# Designing a nanobody against a DUF3293 protein from Corallincola

The site on this DUF3293 domain-containing protein from Corallincola poses a mixed chemical problem. Leucine and isoleucine side chains lie among charged residues and accessible backbone, spread over strands, loops and helices. A binder has to cover the nonpolar patches without stranding polar groups that give up water as the surfaces meet.

Every statement about binding here comes from computed structures and outcomes, not from measurements.

Target sequence: MSDWDLYKQTCFLMAQPLAPELSFAVITAHNPQGDKVSDTYNRLLDYRLQQDIVRLNVPYRELWGSAPDLSHREKSWAVLADKSIMLTLARAYQQNAIYWVDANQLYLTPCLLKDQSEEHIGTFSQRVIVSA

Starting nanobody (VHH): QVQLVESGGGLVQAGGSLRLSCAASGFTFPINVMHWYRQAPGKEREWVAAIRVRSGFTHYADSVKGRFTISRDNAKNTVYLQMNSLKPEDTAVYYCNVVHVPTEGELDHYWGQGTQVTVSA

Here is the predicted structure of the unmutated complex.
């Protein structure tokens, strides 16, 4: 199964749902280029990404991505910024792709994966699991 | 006390069908996602299917897509796995699973005792 196929299966774990009208990106700093790195390094990358998001001066919220089996979760951010800005940030963190949400419609948007095109993969709300 | 009780397993010929049930009780948190897993002798446990309890949204492992259907009955707090076109390689103990998704920290999995499914050639 390709990385692209795996990314299309994601679920989003978050403490509070977002309003259905919003547009935003979901981005992670973990595992640049899809290559697993240490937990310590992923925490450093996540800290740096959060600081870069703060500098954008836009609303943002933490969440986690996970495969449907919920075997683990990966720290991510929902960021209410323009898609082009978020793609520039994702390239700086060497990410293969980001998620884009436009009024509850969910897209997988390539970043380093140049041979892929943006794909509509359903609705964001259907993939949300509210944490408690 | 949290309990997951599976039932509906048995012996069936290849090409046949079975319906598994999982009754959930005693949870102190809302049940949002339920899974089915299976484990064949000498193999690692394998995820099979998931259902989002409120929306009904489902996911399936590639090995069972088109043959298995996960569903639920909210009134009975019960999840089902309809297994059609069964193959000998579907022989396994089938487990019901619920995951507690805390705001922070590790994900917690809760397991039933399992129900045996045996598919003869």
């Amino acid at each position: 199964m390709s990385d692209w196929d795996l990314y299309k299966q994601t679920c989003f774990l978050m403490a509070q749902p977002l309003a259905p009208e919003l547009s935003f990106a979901v981005i992670t700093a973990h595992n640049p280029q899809g290559d697993k790195v240490s937990d310590t390094y992923n925490r450093l990358l996540d800290y740096r990404l959060q600081q870069d998001i703060v500098r954008l001066n836009v609303p943002y919220r933490e969440l986690w991505g996970s495969a449907p089996d919920l075997s683990h979760r990966e720290k991510s951010w929902a960021v209410l910024a323009d898609k082009s800005i978020m793609l520039t940030l994702a390239r700086a963190y060497q990410q293969n792709a980001i998620y884009w949400v436009d009024a509850n419609q969910l897209y997988l948007t390539p970043c380093l994966l140049k041979d892929q095109s943006e794909e509509h993969i359903g609705t964001f709300s259907q993939r949300v699991i509210v944490s408690a | 006390q949290v309990q997951l009780v599976e039932s509906g397993g048995g012996l069936v010929q290849a090409g046949g069908s079975l319906r598994l049930s999982c009754a959930a009780s005693g949870f102190t948190f809302p049940i949002n996602v339920m899974h089915w897993y299976r484990q064949a002798p000498g193999k690692e446990r394998e995820w099979v299917a998931a259902i989002r309890v409120r929306s009904g949204f489902t996911h399936y492992a590639d090995s069972v897509k088109g043959r298995f259907t996960i569903s639920r009955d909210n009134a009975k707090n019960t999840v089902y796995l309809q297994m059609n076109s069964l193959k000998p390689e579907d022989t396994a103990v089938y487990y019901c699973n619920v995951v507690h998704v805390p705001t922070e920290g590790e994900l917690d999995h809760y397991w039933g005792q399992g129900t045996q499914v045996t598919v003869s050639a």

Numbering runs sequentially along each chain, not by an antibody scheme. At the outset, CDR1 meets the target's L70 and I129, CDR2 lies against its Q126–I129 stretch, and CDR3 reaches its L13, L70, R73 and C-terminus. The framework touches the target's P68 and D69. Each design is built on and compared with the template, meaning the best sequence so far.

## 1. R52I in CDR2

For the binder carrying R52I, association with the target is predicted to be favored over the starting template. The arginine hydrogen-bonds to the backbone of target Q126 and V128 and lies against R127 and I129. Isoleucine gives up the bonds but keeps the packing.

The binder's S55 now bonds to the Q126 backbone, and its P30 and R54 reach target A132 and V130, while P102 and H109 in CDR3 lose their hydrogen bonds. A compact nonpolar side chain plausibly suits I129 and the hydrocarbon stem of R127 better than a charged one. R52I enters the template.

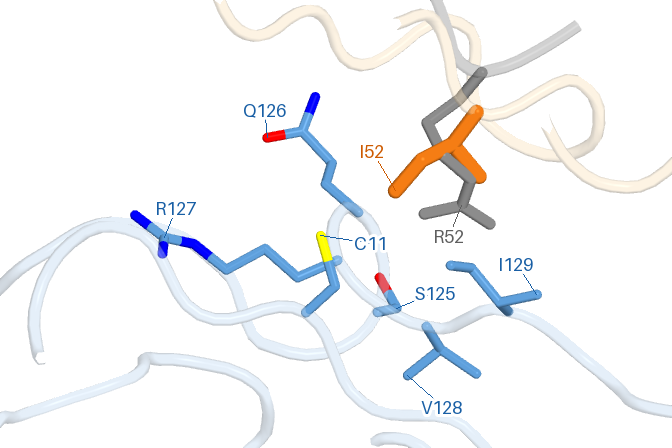
R52I beside target Q126, R127, V128 and I129, with the old side chain in gray, the new one in orange and target residues in blue. The close-ups each come from a single predicted structure, whose polar contacts are dashed; the discussion ignores those that don't recur across predictions.

## 2. T103S in CDR3

From what the model says, T103S likely has no effect on binding. Threonine rests against target S131 and A132 and forms a main-chain hydrogen bond with A132. Serine keeps that bond and trades the packing for a side-chain bond to the A132 backbone, apparently an even exchange. The template keeps T103.

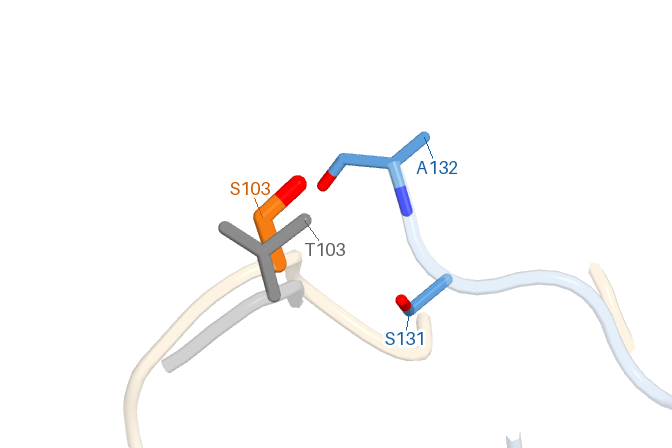
T103S next to target S131 and A132.

## 3. V33T in CDR1

The predicted outcome of V33T is a gain in binding. Valine touches both L70 and I129 of the target, whereas threonine, similar in shape but bearing a hydroxyl, touches only I129. The binder's H35 also loses its contact with L70 and its bond to the P68 backbone. These losses do not explain the improvement. V33T is carried forward.

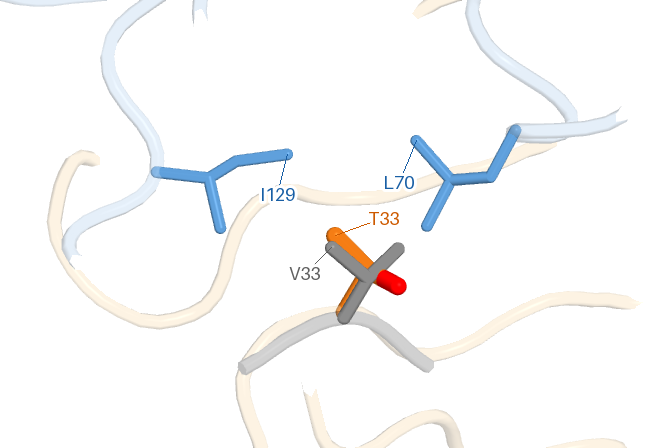
V33T with target L70 and I129.

## 4. T33Q/P102G in CDR1 and CDR3

After T33Q/P102G, the binder is expected to bind much more loosely. Glutamine leaves target I129 to contact L70 and hydrogen-bond to the P68 backbone. Glycine, like the proline before it, only grazes target S131 and A132. The binder's T103 loses its main-chain bond with A132, while G105 gains one to target R73.

The longer side chain may fit poorly at 33, or glycine may loosen CDR3, and the pair cannot separate these effects. Neither replacement is kept.

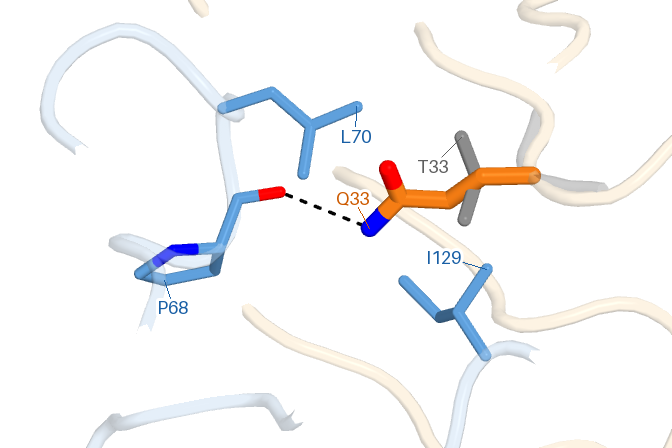
T33Q among target P68, L70 and I129.

## 5. L107Q in CDR3

With L107Q, the modelled association is favored over that of the template. Leucine lies against target L70 and R73. Glutamine drops R73, stays on L70 and adds a hydrogen bond to its backbone. The binder's V101 meanwhile loses contact with target L13 and S131.

The position seems to suit a side chain with a nonpolar stem and a neutral polar tip. L107Q joins the template.

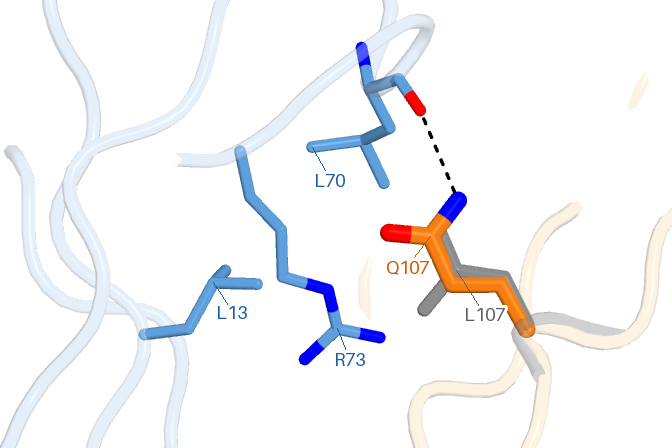
L107Q near target L13, L70 and R73.

## 6. S55L/F57K in CDR2

The model indicates that S55L/F57K likely diminishes binding severely. In the template, S55 hydrogen-bonds to the backbone of target Q126, and F57 covers Q126 and R127. The variant has no reliable docked arrangement, so its contacts cannot be read.

Leucine cannot make the serine's bond, and lysine replaces an aromatic face with a positive charge near R127. Either could be responsible, and the template stands.

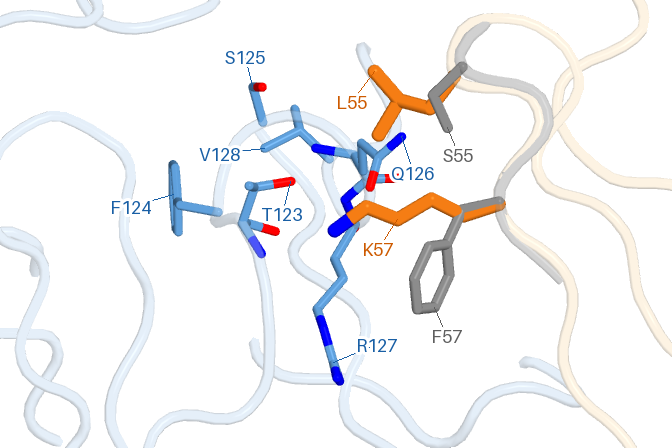
S55L/F57K laid onto the earlier design's pose, near target S125, Q126 and R127.

## 7. P30L/Q107K in CDR1 and CDR3

The computed outcome of P30L/Q107K is a large loss of binding. P30 only brushes target A132, and leucine finds no consistent partner. Lysine reproduces the glutamine's packing and backbone bond with target L70, while the binder's V101 comes away from I129.

Such modest contact changes hardly account for the result. Proline may help shape CDR1, or lysine may be unwelcome near target R73. Both replacements are dropped.

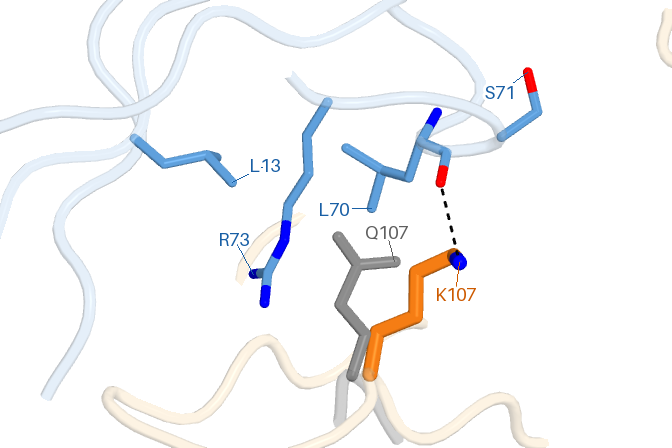
Q107K near target L13, L70, S71 and R73.

## 8. T33Y in CDR1

After T33Y, the binder is predicted to bind far more loosely. Where threonine touches only target I129, tyrosine also reaches P68 and L70 and bonds to the P68 backbone. Its neighbors pay for this: the binder's N32 and V101 lose I129, and R54 loses target V130.

The ring probably crowds the surrounding loops off the target. Together with design 4, this suggests that position 33 needs to stay small. T33 remains.

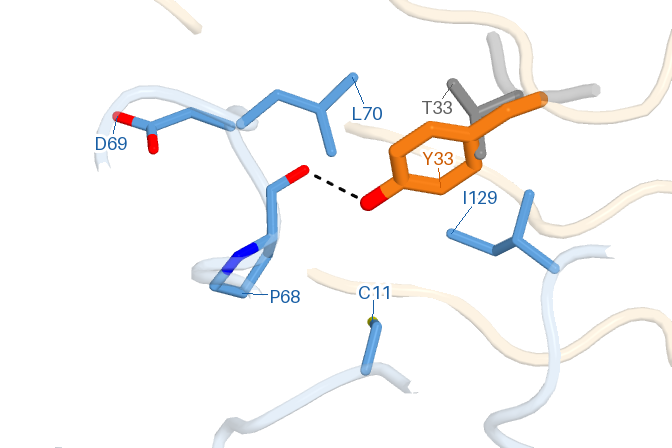
T33Y among target P68, D69, L70 and I129.

## 9. N32G/V101Y in CDR1 and CDR3

For the binder carrying N32G/V101Y, predicted association is favored over the template. Glycine gives up the asparagine's hydrogen bond to the backbone of target V130 and retains only a glancing contact with I129. Tyrosine keeps the valine's I129 contact and main-chain bond with A132, and extends to target L13, L70 and S131.

Elsewhere, the binder's H35 shifts from target D69 to L70, Y37 bonds to the D69 backbone, and E104 reaches L13. T103 and Q107 lose their hydrogen bonds. The ring plausibly bridges the nonpolar patches while glycine leaves room, though the credit belongs to the pair. Both enter the template.

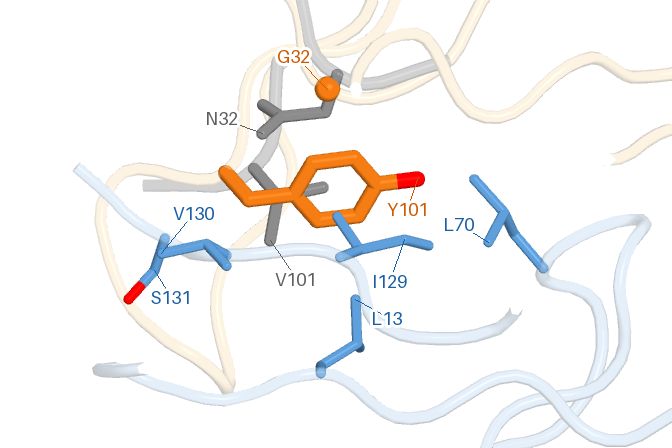
N32G/V101Y with target L13, L70, I129, V130 and S131.

## 10. I52D in CDR2

According to the model, I52D likely diminishes binding sharply. Isoleucine sits against target R127 and I129, but with aspartate the binder finds no dependable placement. Although a carboxylate might seem a natural partner for R127, isoleucine outperforms both charges tried here, suggesting that the position calls for nonpolar packing. I52 stays.

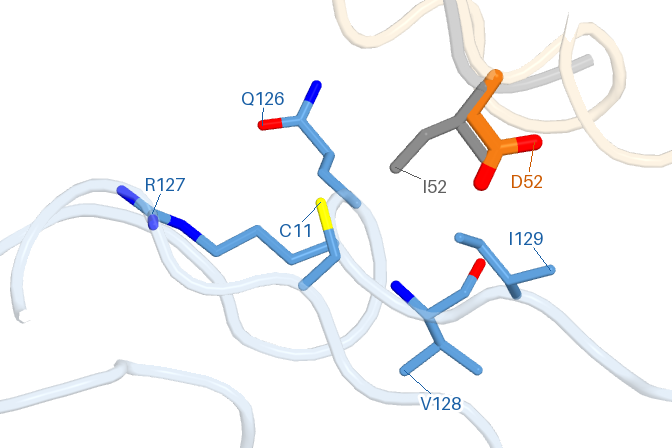
I52D laid onto the earlier design's pose, beside target Q126, R127, V128 and I129.

## 11. G32D/Y101V in CDR1 and CDR3

The expected outcome of G32D/Y101V is a large loss of binding. Aspartate presses on target I129, which glycine only skims. Valine keeps I129 and the main-chain bond with A132 but gives up L13, L70 and S131. The binder's H35 slips from L70 back to D69, Y37 loses its bond to D69, and R54 leaves target P17, although T103 bonds to A132 again.

Reduced nonpolar coverage and a charge against I129 are both plausible causes. Since 32 does not return to asparagine, this does not isolate the tyrosine's contribution. The template is unchanged.

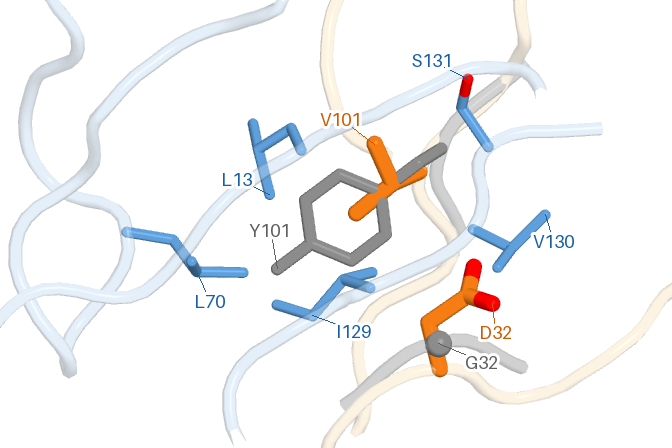
G32D/Y101V with target L13, L70, I129, V130 and S131.

## 12. P102F in CDR3

After P102F, the model expects the binder to bind more loosely. Phenylalanine makes no more than the proline's marginal contact with target S131 and A132. The binder's T103 gains hydrogen bonds to A132, but E104 loses its packing against target L13, M14 and A15. Proline may therefore matter by holding the loop in a shape that presents E104. P102 is retained.

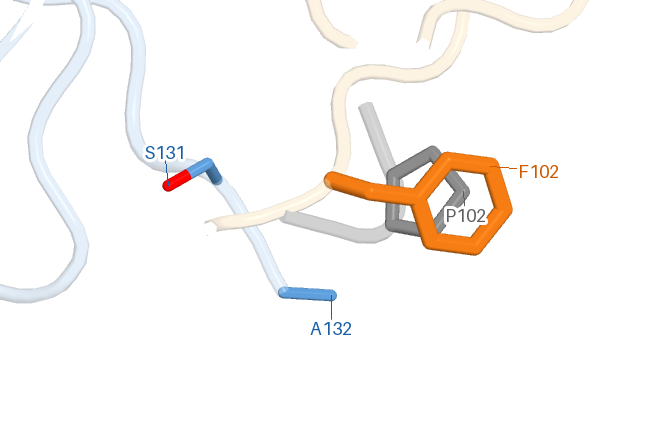
P102F next to target S131 and A132.

## 13. G32S in CDR1

For the binder carrying G32S, computed association is disfavored relative to the template. Glycine lightly touches target I129, and serine adds only a faint contact with V130. The binder's R54 loses target P17, while E104 gains a backbone bond to R73.

The contacts offer little explanation. With Y101 present, even a small side chain may be awkward here, or the loop may need glycine's backbone freedom. G32 stays.

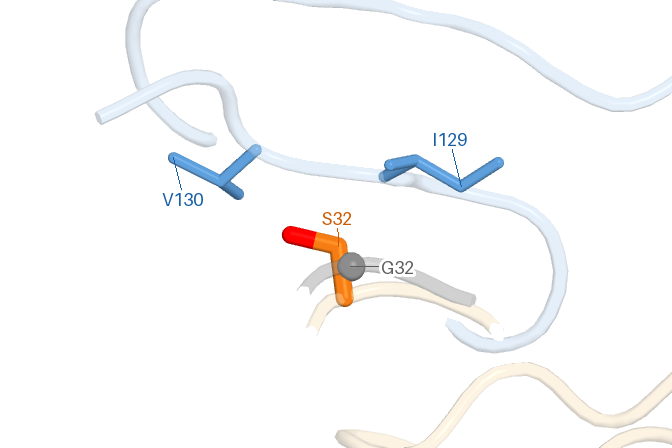
G32S beside target I129 and V130.

## 14. F57Q in CDR2

From what the model says, F57Q likely diminishes binding greatly. The phenylalanine lies across target Q126 and R127, and with glutamine no trustworthy complex emerges. A broad aromatic face appears to cover these side chains in a way that a flexible polar group cannot. The loss of F57 could thus also suffice to explain design 6. The template keeps F57.

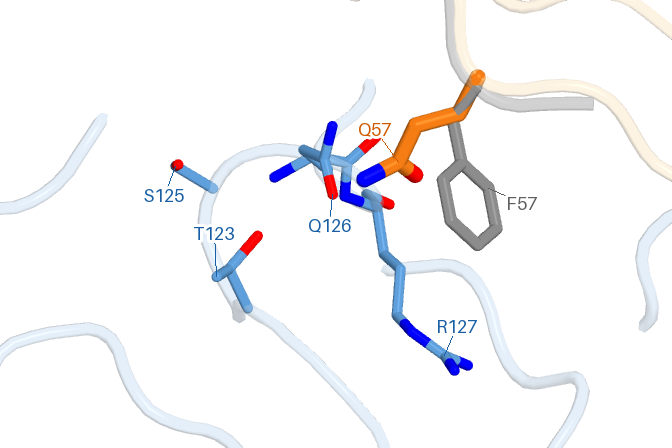
F57Q laid onto the earlier design's pose, near target S125, Q126 and R127.

## 15. Y101S/P102D in CDR3

The predicted outcome of Y101S/P102D is a severe loss of binding. In the template, Y101 spans target L13, L70, I129 and S131, with P102 at the fringe of the interface. The variant yields no convincing binding mode. Serine is too small to cover that surface, and aspartate removes the proline's constraint while adding charge, so either may contribute. Neither is adopted.

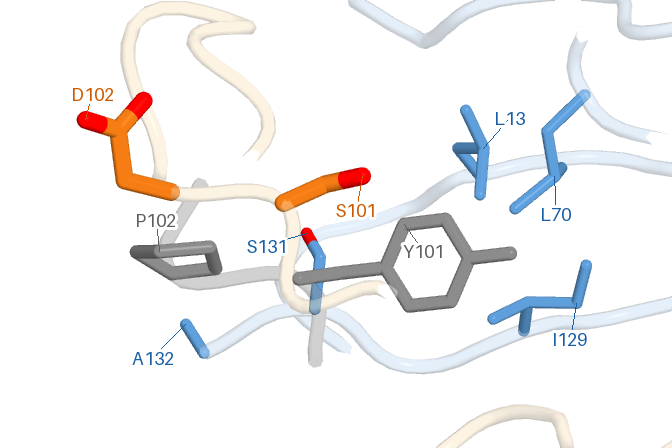
Y101S/P102D laid onto the earlier design's pose, near target L13, L70, I129, S131 and A132.

## The resulting binder

The best overall is design 9, carrying N32G/V33T/R52I/V101Y/L107Q. Its predicted binding is far better than that of the starting nanobody, and its interface is modelled with confidence.

Final sequence: QVQLVESGGGLVQAGGSLRLSCAASGFTFPIGTMHWYRQAPGKEREWVAAIIVRSGFTHYADSVKGRFTISRDNAKNTVYLQMNSLKPEDTAVYYCNVVHYPTEGEQDHYWGQGTQVTVSA

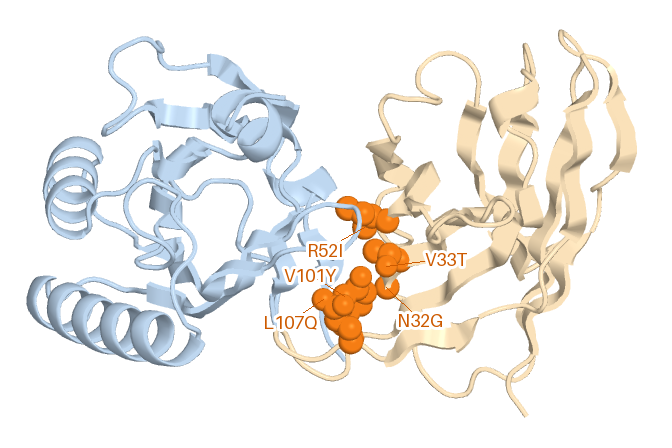
The whole final complex, with the target in pale blue, the binder in pale orange and side chains that differ from the start as orange spheres.

## What this target wants

The predictions favor nonpolar coverage of the target's L13, L70 and I129, and of its Q126–R127 surface. On the binder, that means a compact aliphatic residue at 52, an aromatic ring at 57, and tyrosine at 101 paired with glycine at 32. They also favor a small threonine at 33, neutral glutamine at 107 and proline at 102, while 103 accepts serine or threonine.

The binder's H35, V99 and Q107 help enclose target L70, and W47 and H59 meet P68. Hydrogen bonds run from the binder's Y37, S55, Y101 and E104 to the backbone of target D69, Q126, A132 and A15, respectively. E104 also sits near the like charge of target E62, a possible liability that remains untested.

The predictions argue against charge at 52, bulk at 33, a polar replacement at 57 and a side chain at 32 alongside Y101. They also give no reason to chase extra hydrogen bonds at the expense of neighboring packing, since T33Y and P102F both add bonds yet lose predicted affinity.